User: The target is a Rieske domain-containing protein from Chloroflexota: MYYQKVATLADVRPGETKQVSPRSGIHILLCNVAGIMYAVKDACTHDGGILGWGGLEGNIIECPRHGAQFDVITGGVVAPPAGTPLLTYAVRIVGQDIEVGLEA

The starting binder is a nanobody, numbered sequentially along its chain: QVQLQESGGGLVQPGGSLRLSCAASGSISSILAMGWYRQAPGKQREQVATILVSGSTFYADSVKGRFTISRDNAKNTVYLQMNSLKPEDTAVYYCNAGWYDEDQDAKESWGQGTQVTVSS

Where does it sit?

Model: Mainly over the target's helical Trp53, neighbouring Gly54, strand residues Gly55 to Glu57 and Glu62, and loop residues Ile50, Pro64 and Arg65. All structures and outcomes here are computed, not measured, and real binding may differ. Every swap is in the binder, made on the incumbent, the best design so far.

User: In CDR2, Leu52 rests against the target's Gly54, Glu62 and Pro64, while Ser54 grazes Glu62. With Leu52→Ser/Ser54→Val, would binding suffer?

Model: Yes, predicted binding suffers badly, and no reliable pose emerges. Losing leucine's nonpolar bulk may be responsible, though the swaps aren't separated.

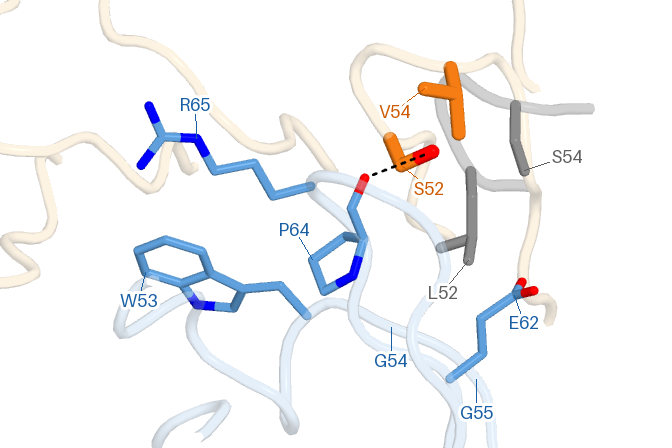
Leu52→Ser/Ser54→Val near target Gly54, Glu62 and Pro64, with old side chains gray, new ones orange and target residues blue. Each close-up shows one of several predicted models, with close polar atoms joined by dashes; some don't hold up in repeat predictions, and the text doesn't count them.

User: CDR2's Phe58 covers target Gly55, Leu56, Glu57 and Glu62, and CDR3's Trp99 brushes Trp53. Does Phe58→Arg/Trp99→Tyr weaken the interaction?

Model: Yes, sharply in the prediction, which leaves the placement uncertain. Despite the nearby glutamates, arginine may be a poor substitute for a flat, nonpolar ring.

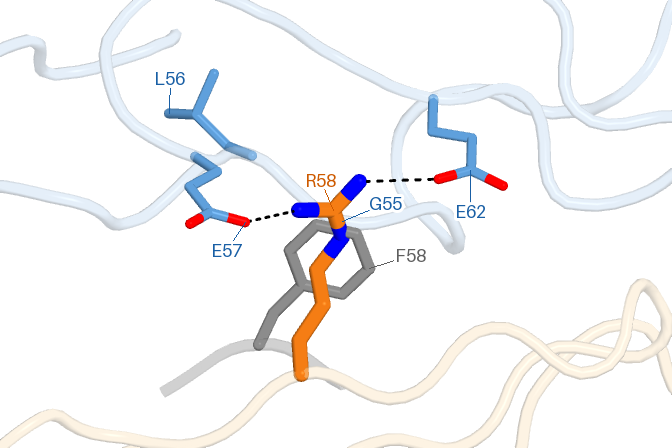
Phe58→Arg beside target Gly55, Leu56, Glu57 and Glu62.

User: CDR3's Tyr100 leans on target Trp53 and Arg65. Would Tyr100→Val be a gain or a loss?

Model: A large predicted loss, with no dependable pose. Valine is probably too short to replace the ring's contacts.

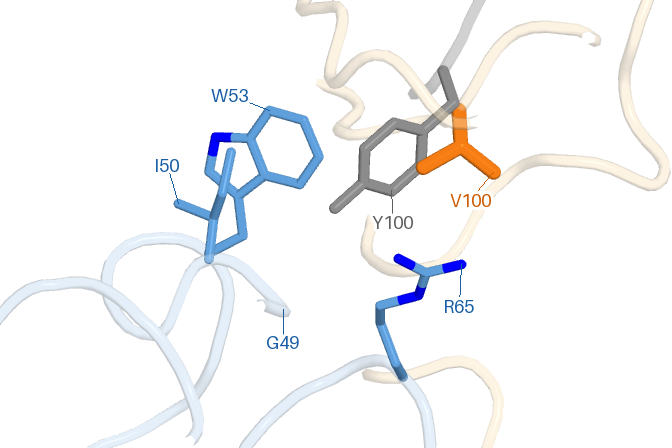
Tyr100→Val near target Trp53 and Arg65.

User: CDR2's Val53 skims target Pro64, and Trp99 skims Trp53. With Val53→Leu/Trp99→Tyr, would binding suffer?

Model: No, predicted binding improves, making this the incumbent. Leu53 has no consistent contact, Tyr99 only grazes Trp53, and framework Gln47 loses a hydrogen bond to target Thr17, so contacts don't explain the gain. Keeping Tyr99 does point to Arg58 as the earlier problem.

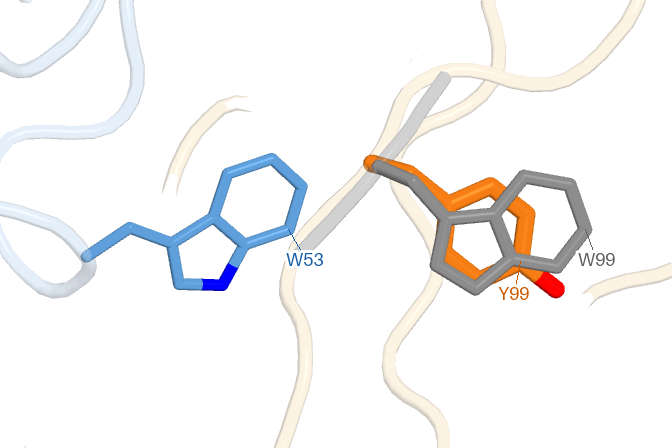
Trp99→Tyr beside target Trp53.

User: Phe58 spans the target's strand residues, and CDR3's Gly98 just reaches Trp53. Does Phe58→Asn/Gly98→Lys weaken the interaction?

Model: Yes, the modelled interaction weakens. Asn58 touches Gly55 and hydrogen-bonds to Glu57 and Leu56's backbone, while Lys98 lies against Trp53. But binder Ala33 leaves Trp53, and framework Lys64 loses its salt bridge to Glu57. The new bonds apparently don't compensate.

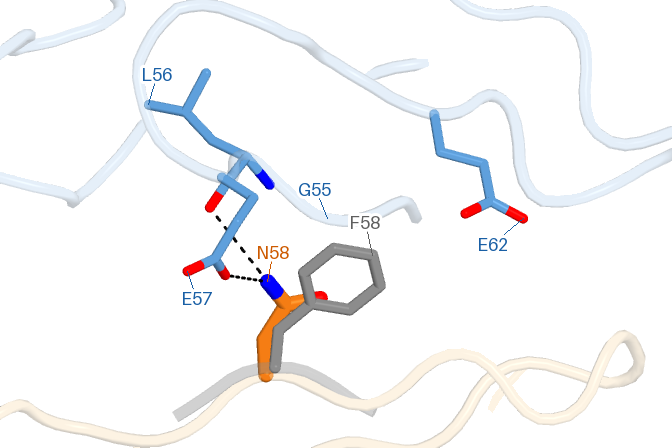
Phe58→Asn beside target Gly55, Leu56 and Glu57.

User: Binder Ser54 and Tyr99 lightly touch target Glu62 and Trp53, respectively. Is Ser54→Gly/Tyr99→Phe a gain or a loss?

Model: A large predicted loss, without a trustworthy pose. Glycine may loosen CDR2, but such faint contacts explain little.

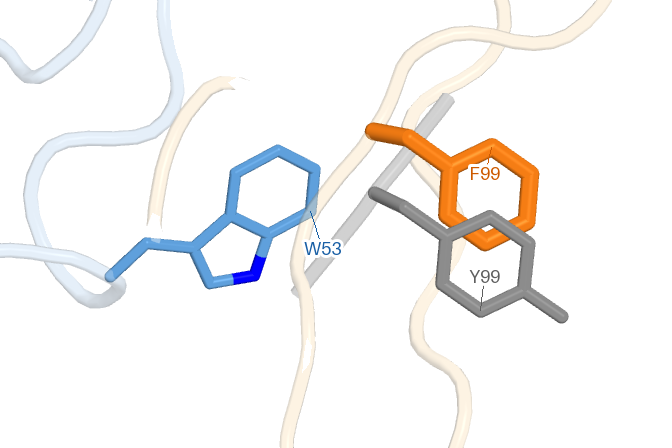
Tyr99→Phe beside target Trp53.

User: CDR2's Thr50 grazes target Trp53 and Gly54. With Thr50→Arg, would binding suffer?

Model: No, it is expected to hold steady, and the incumbent stays. Arg50 lies against Trp53 and hydrogen-bonds to the backbone of Gly52 and Gly54. Binder Leu32 gains contact with Trp53 while Tyr100 loses it, so the changes may cancel.

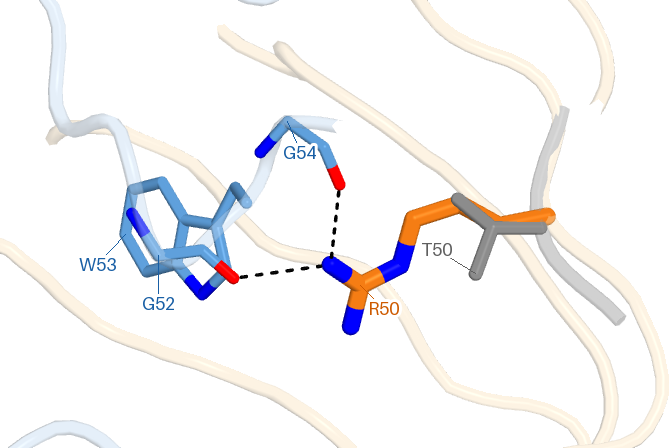
Thr50→Arg near target Gly52, Trp53 and Gly54.

User: Leu52 meets target Gly54, Glu62 and Pro64, and CDR3's Ala106 meets Ile50 and Trp53. Does Leu52→Val/Ala106→Pro weaken the interaction?

Model: Yes, greatly in the prediction, which finds no convincing pose. Valine may lack leucine's reach, though either swap could be responsible.

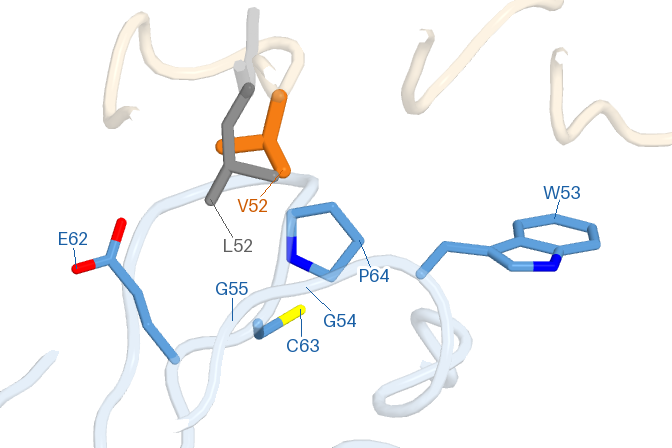
Leu52→Val near target Gly54, Glu62 and Pro64.

User: Would Phe58→Thr alone, replacing the ring over target Gly55 to Glu57 and Glu62, be a gain or a loss?

Model: A large predicted loss, leaving the placement unresolved. A small, polar side chain probably covers this strand surface poorly.

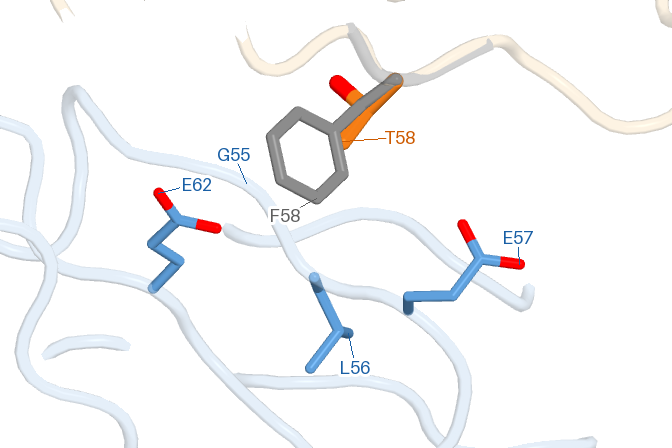
Phe58→Thr overlaid on the incumbent's pose, beside target Gly55, Leu56, Glu57 and Glu62.

User: Leu52 sits against target Gly54, Glu62 and Pro64, and Tyr99 brushes Trp53. With Leu52→Ser/Tyr99→Phe, would binding suffer?

Model: Yes, predicted binding falls steeply, with no credible pose. Both Ser52 designs behave this way, suggesting that leucine's bulk matters.

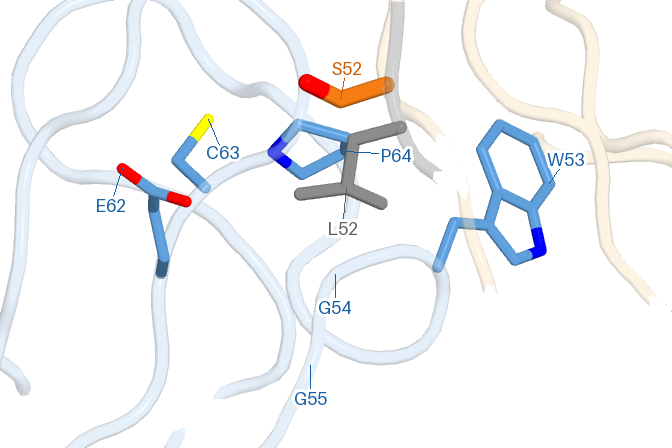
Leu52→Ser near target Gly54, Glu62 and Pro64.

User: CDR1's Leu32 touches target Arg65, and Ala106 touches Ile50 and Trp53. Does Leu32→Asp/Ala106→Pro weaken the interaction?

Model: No, the modelled interaction tightens, and this becomes the incumbent. Asp32 forms a salt bridge with Arg65 and also meets Trp53 and Pro64. Pro106 keeps alanine's partners, and binder Leu53 and Ser54 gain backbone hydrogen bonds to Pro64. Charge pairing and a stiffer CDR3 could both contribute. Pro106's acceptance also casts suspicion on Val52 earlier.

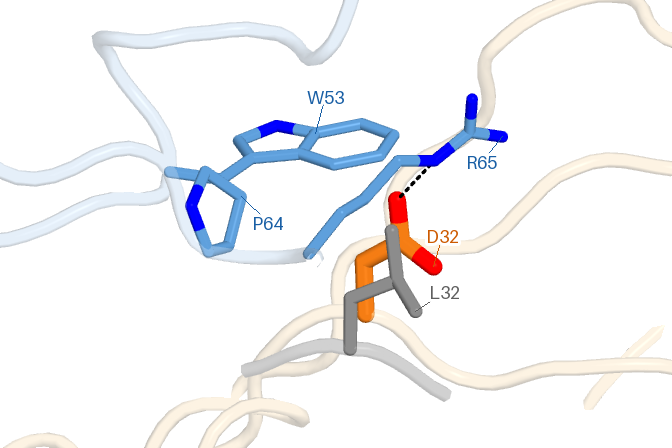
Leu32→Asp near target Trp53, Pro64 and Arg65.

User: Asp32 pairs with target Arg65, while CDR3's Glu108 rests on and hydrogen-bonds to Trp53. Is Asp32→Gln/Glu108→Asp a gain or a loss?

Model: A predicted loss. Gln32 keeps the neighbours but not the salt bridge, Asp108 keeps only the hydrogen bond, and Leu53's backbone bond to Pro64 disappears. The missing charge is a plausible cause, though not isolated.

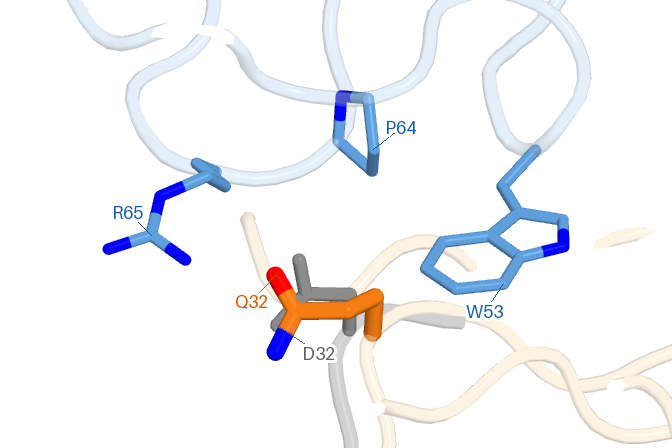
Asp32→Gln near target Trp53, Pro64 and Arg65.

User: Leu52 fits among target Gly54, Glu62 and Pro64. With Leu52→Trp, would binding suffer?

Model: Yes, severely in the prediction, and no pose is well supported. Tryptophan likely overfills a space suited to leucine.

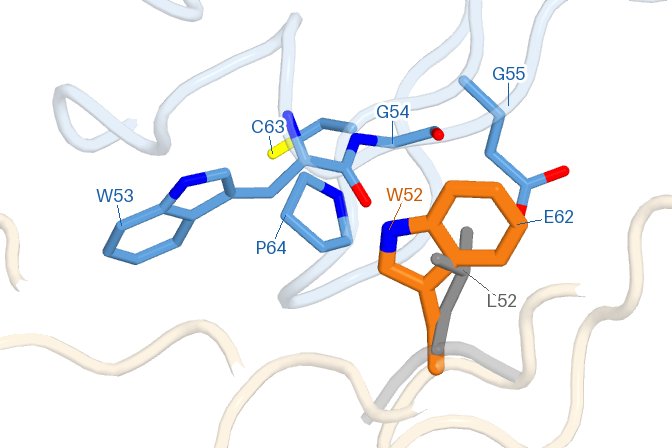
Leu52→Trp overlaid on the incumbent's pose, near target Gly54, Glu62 and Pro64.

User: Asp32 bridges to target Arg65, and Pro106 contacts Ile50 and Trp53. Does Asp32→Leu/Pro106→Ser weaken the interaction?

Model: Yes, the predicted drop is large. Leu32 touches Trp53 and Arg65 without a salt bridge, and Ser106 misses Ile50. CDR2's backbone bonds to Pro64 vanish, as does Tyr100's contact with Trp53. Both swaps may unsettle the interface.

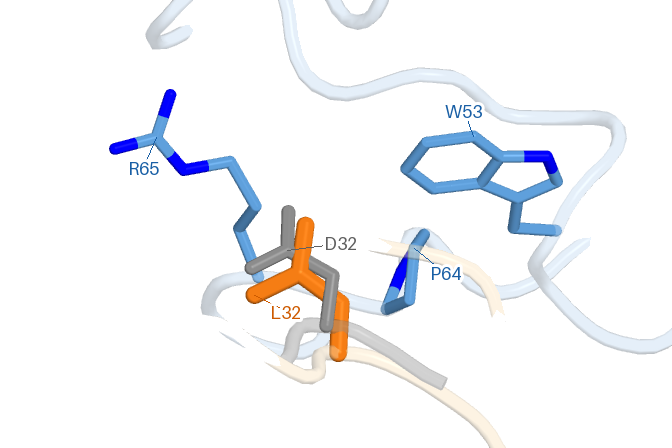
Asp32→Leu near target Trp53, Pro64 and Arg65.

User: Binder Leu53 bonds to target Pro64 through its backbone and leans on Arg65, while Tyr99 skims Trp53. Is Leu53→Phe/Tyr99→Arg a gain or a loss?

Model: A large predicted loss. Phe53 only grazes Pro64 and Arg65, Arg99 grazes Trp53, and CDR2's backbone bonds to Pro64 go. The ring may displace the loop, though arginine could contribute.

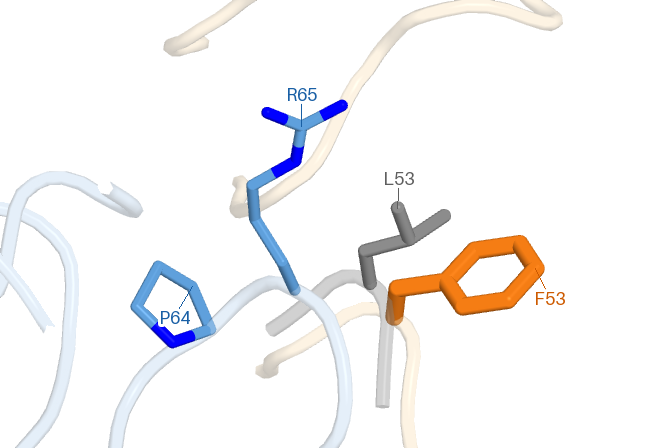
Leu53→Phe beside target Pro64 and Arg65.

User: Phe58 covers target Gly55 to Glu57 and Glu62, and Tyr99 brushes Trp53. With Phe58→Leu/Tyr99→Phe, would binding suffer?

Model: No, predicted binding holds about steady, so the incumbent stays. Leu58 touches only Gly55, and Phe99 still brushes Trp53. Binder Lys64's salt bridge goes, but Ser54 gains a backbone bond to Arg65. Nonpolar cover of Gly55 may suffice here, and Phe99 seems an unlikely sole cause of the earlier losses.

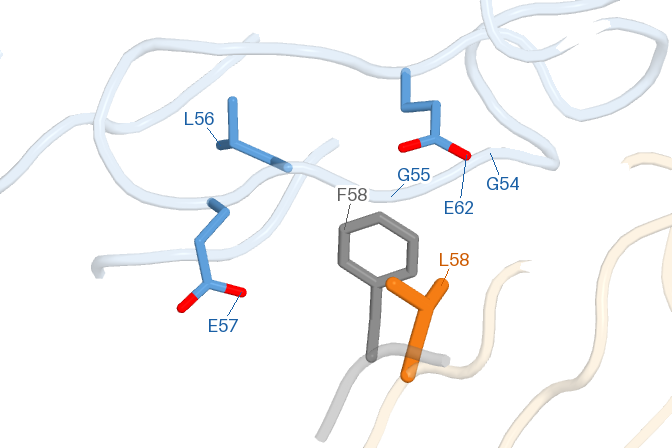
Phe58→Leu near target Gly55, Leu56, Glu57 and Glu62.

User: CDR2's Ser56 hydrogen-bonds to target Glu62. Does Ser56→Lys weaken the interaction?

Model: Yes, greatly in the prediction, although Lys56 forms salt bridges with Glu57 and Glu62. Binder Leu52 loses Gly54 and Glu62, and Asp32 loses Pro64. The long side chain seems to gain its charge pairs at the expense of close fit.

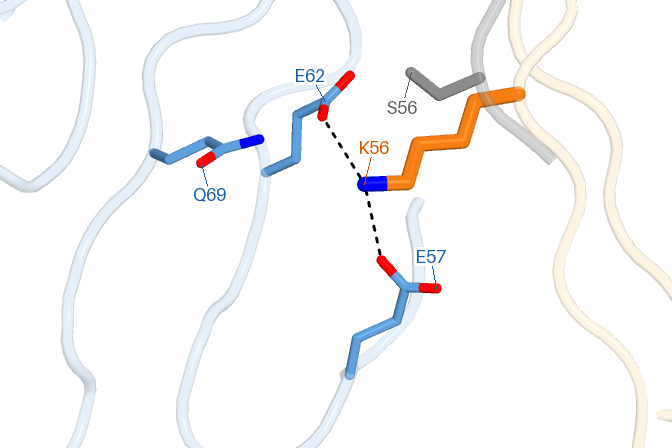
Ser56→Lys beside target Glu57 and Glu62.

User: Leu52 contacts target Gly54, Glu62 and Pro64, next to Phe58 on the strand residues. Is Leu52→Ala/Phe58→Trp a gain or a loss?

Model: A predicted loss. Ala52 retains only Pro64, while Trp58 covers Gly54, Gly55 and Glu62 but leaves Leu56 and Glu57. The larger ring may only partly fill leucine's vacancy.

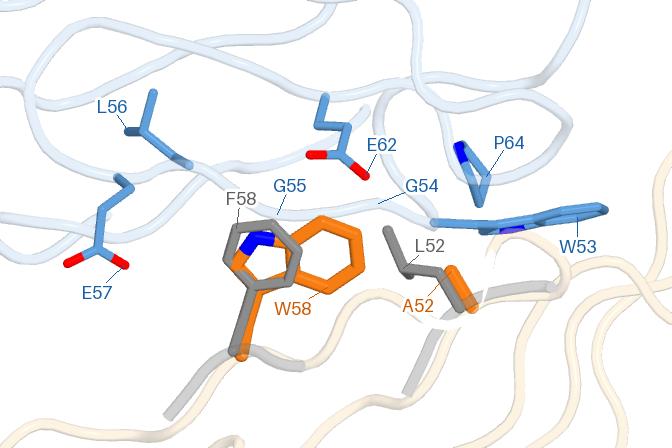
Leu52→Ala/Phe58→Trp near target Gly54, Gly55, Glu62 and Pro64.

User: CDR1's Ser29 makes no consistent target contact. With Ser29→Phe, would binding suffer?

Model: No, predicted binding improves, giving a new incumbent. Phe29 makes no consistent contact either, and binder Glu108 lets go of Trp53, so the interface doesn't explain the gain.

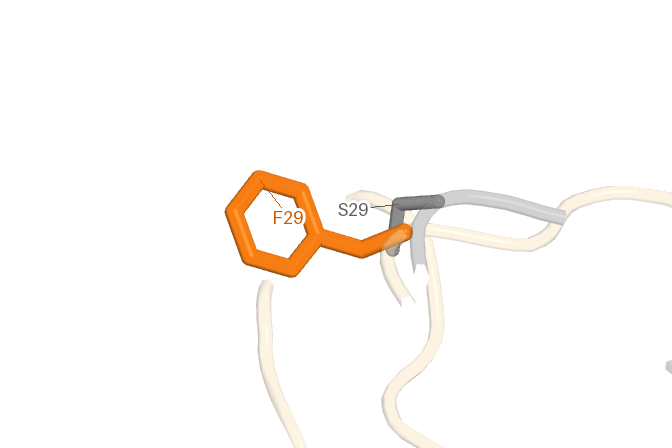
Ser29→Phe, with no target residue close enough to be drawn.

User: Which design is best overall?

Model: That one, carrying Ser29→Phe/Leu32→Asp/Val53→Leu/Trp99→Tyr/Ala106→Pro. It is predicted to bind far better than the start, with a confidently modelled interface.

Its sequence is: QVQLQESGGGLVQPGGSLRLSCAASGSIFSIDAMGWYRQAPGKQREQVATILLSGSTFYADSVKGRFTISRDNAKNTVYLQMNSLKPEDTAVYYCNAGYYDEDQDPKESWGQGTQVTVSS

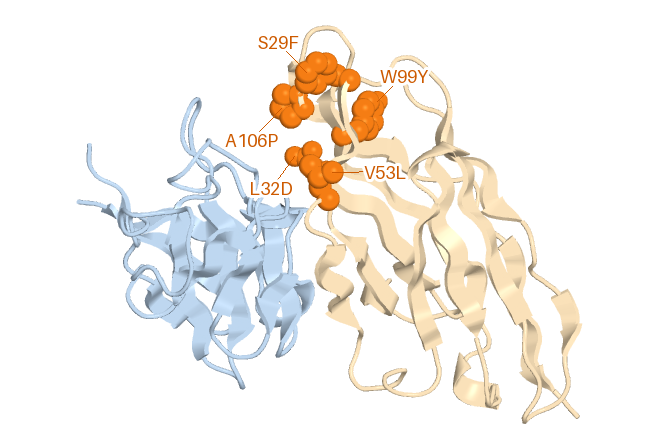
The final complex, with the target pale blue, the binder pale orange and side chains that differ from the start as orange spheres.

User: What does this target want from a binder?

Model: The predictions favor covering target Trp53 with binder Ala33, the Tyr100 ring and Pro106, which also meets Ile50. They favor acidic Asp32 opposite Arg65, although its benefit is never separated from Pro106's.

In CDR2, they favor leucine at 52 against Gly54, Glu62 and Pro64, and a sizeable nonpolar residue at 58 over Gly55, either phenylalanine or possibly leucine. Small, polar Ser54 and Ser56 hydrogen-bond to Glu62, while the backbone at 53 and 54 holds Pro64. Phe29 helps for reasons the contacts don't reveal.

The predictions argue against shrinking or enlarging binder Leu52, putting polar or charged residues at 58, trimming Tyr100 to valine, or adding lysine at 56, where new salt bridges come with a poorer fit.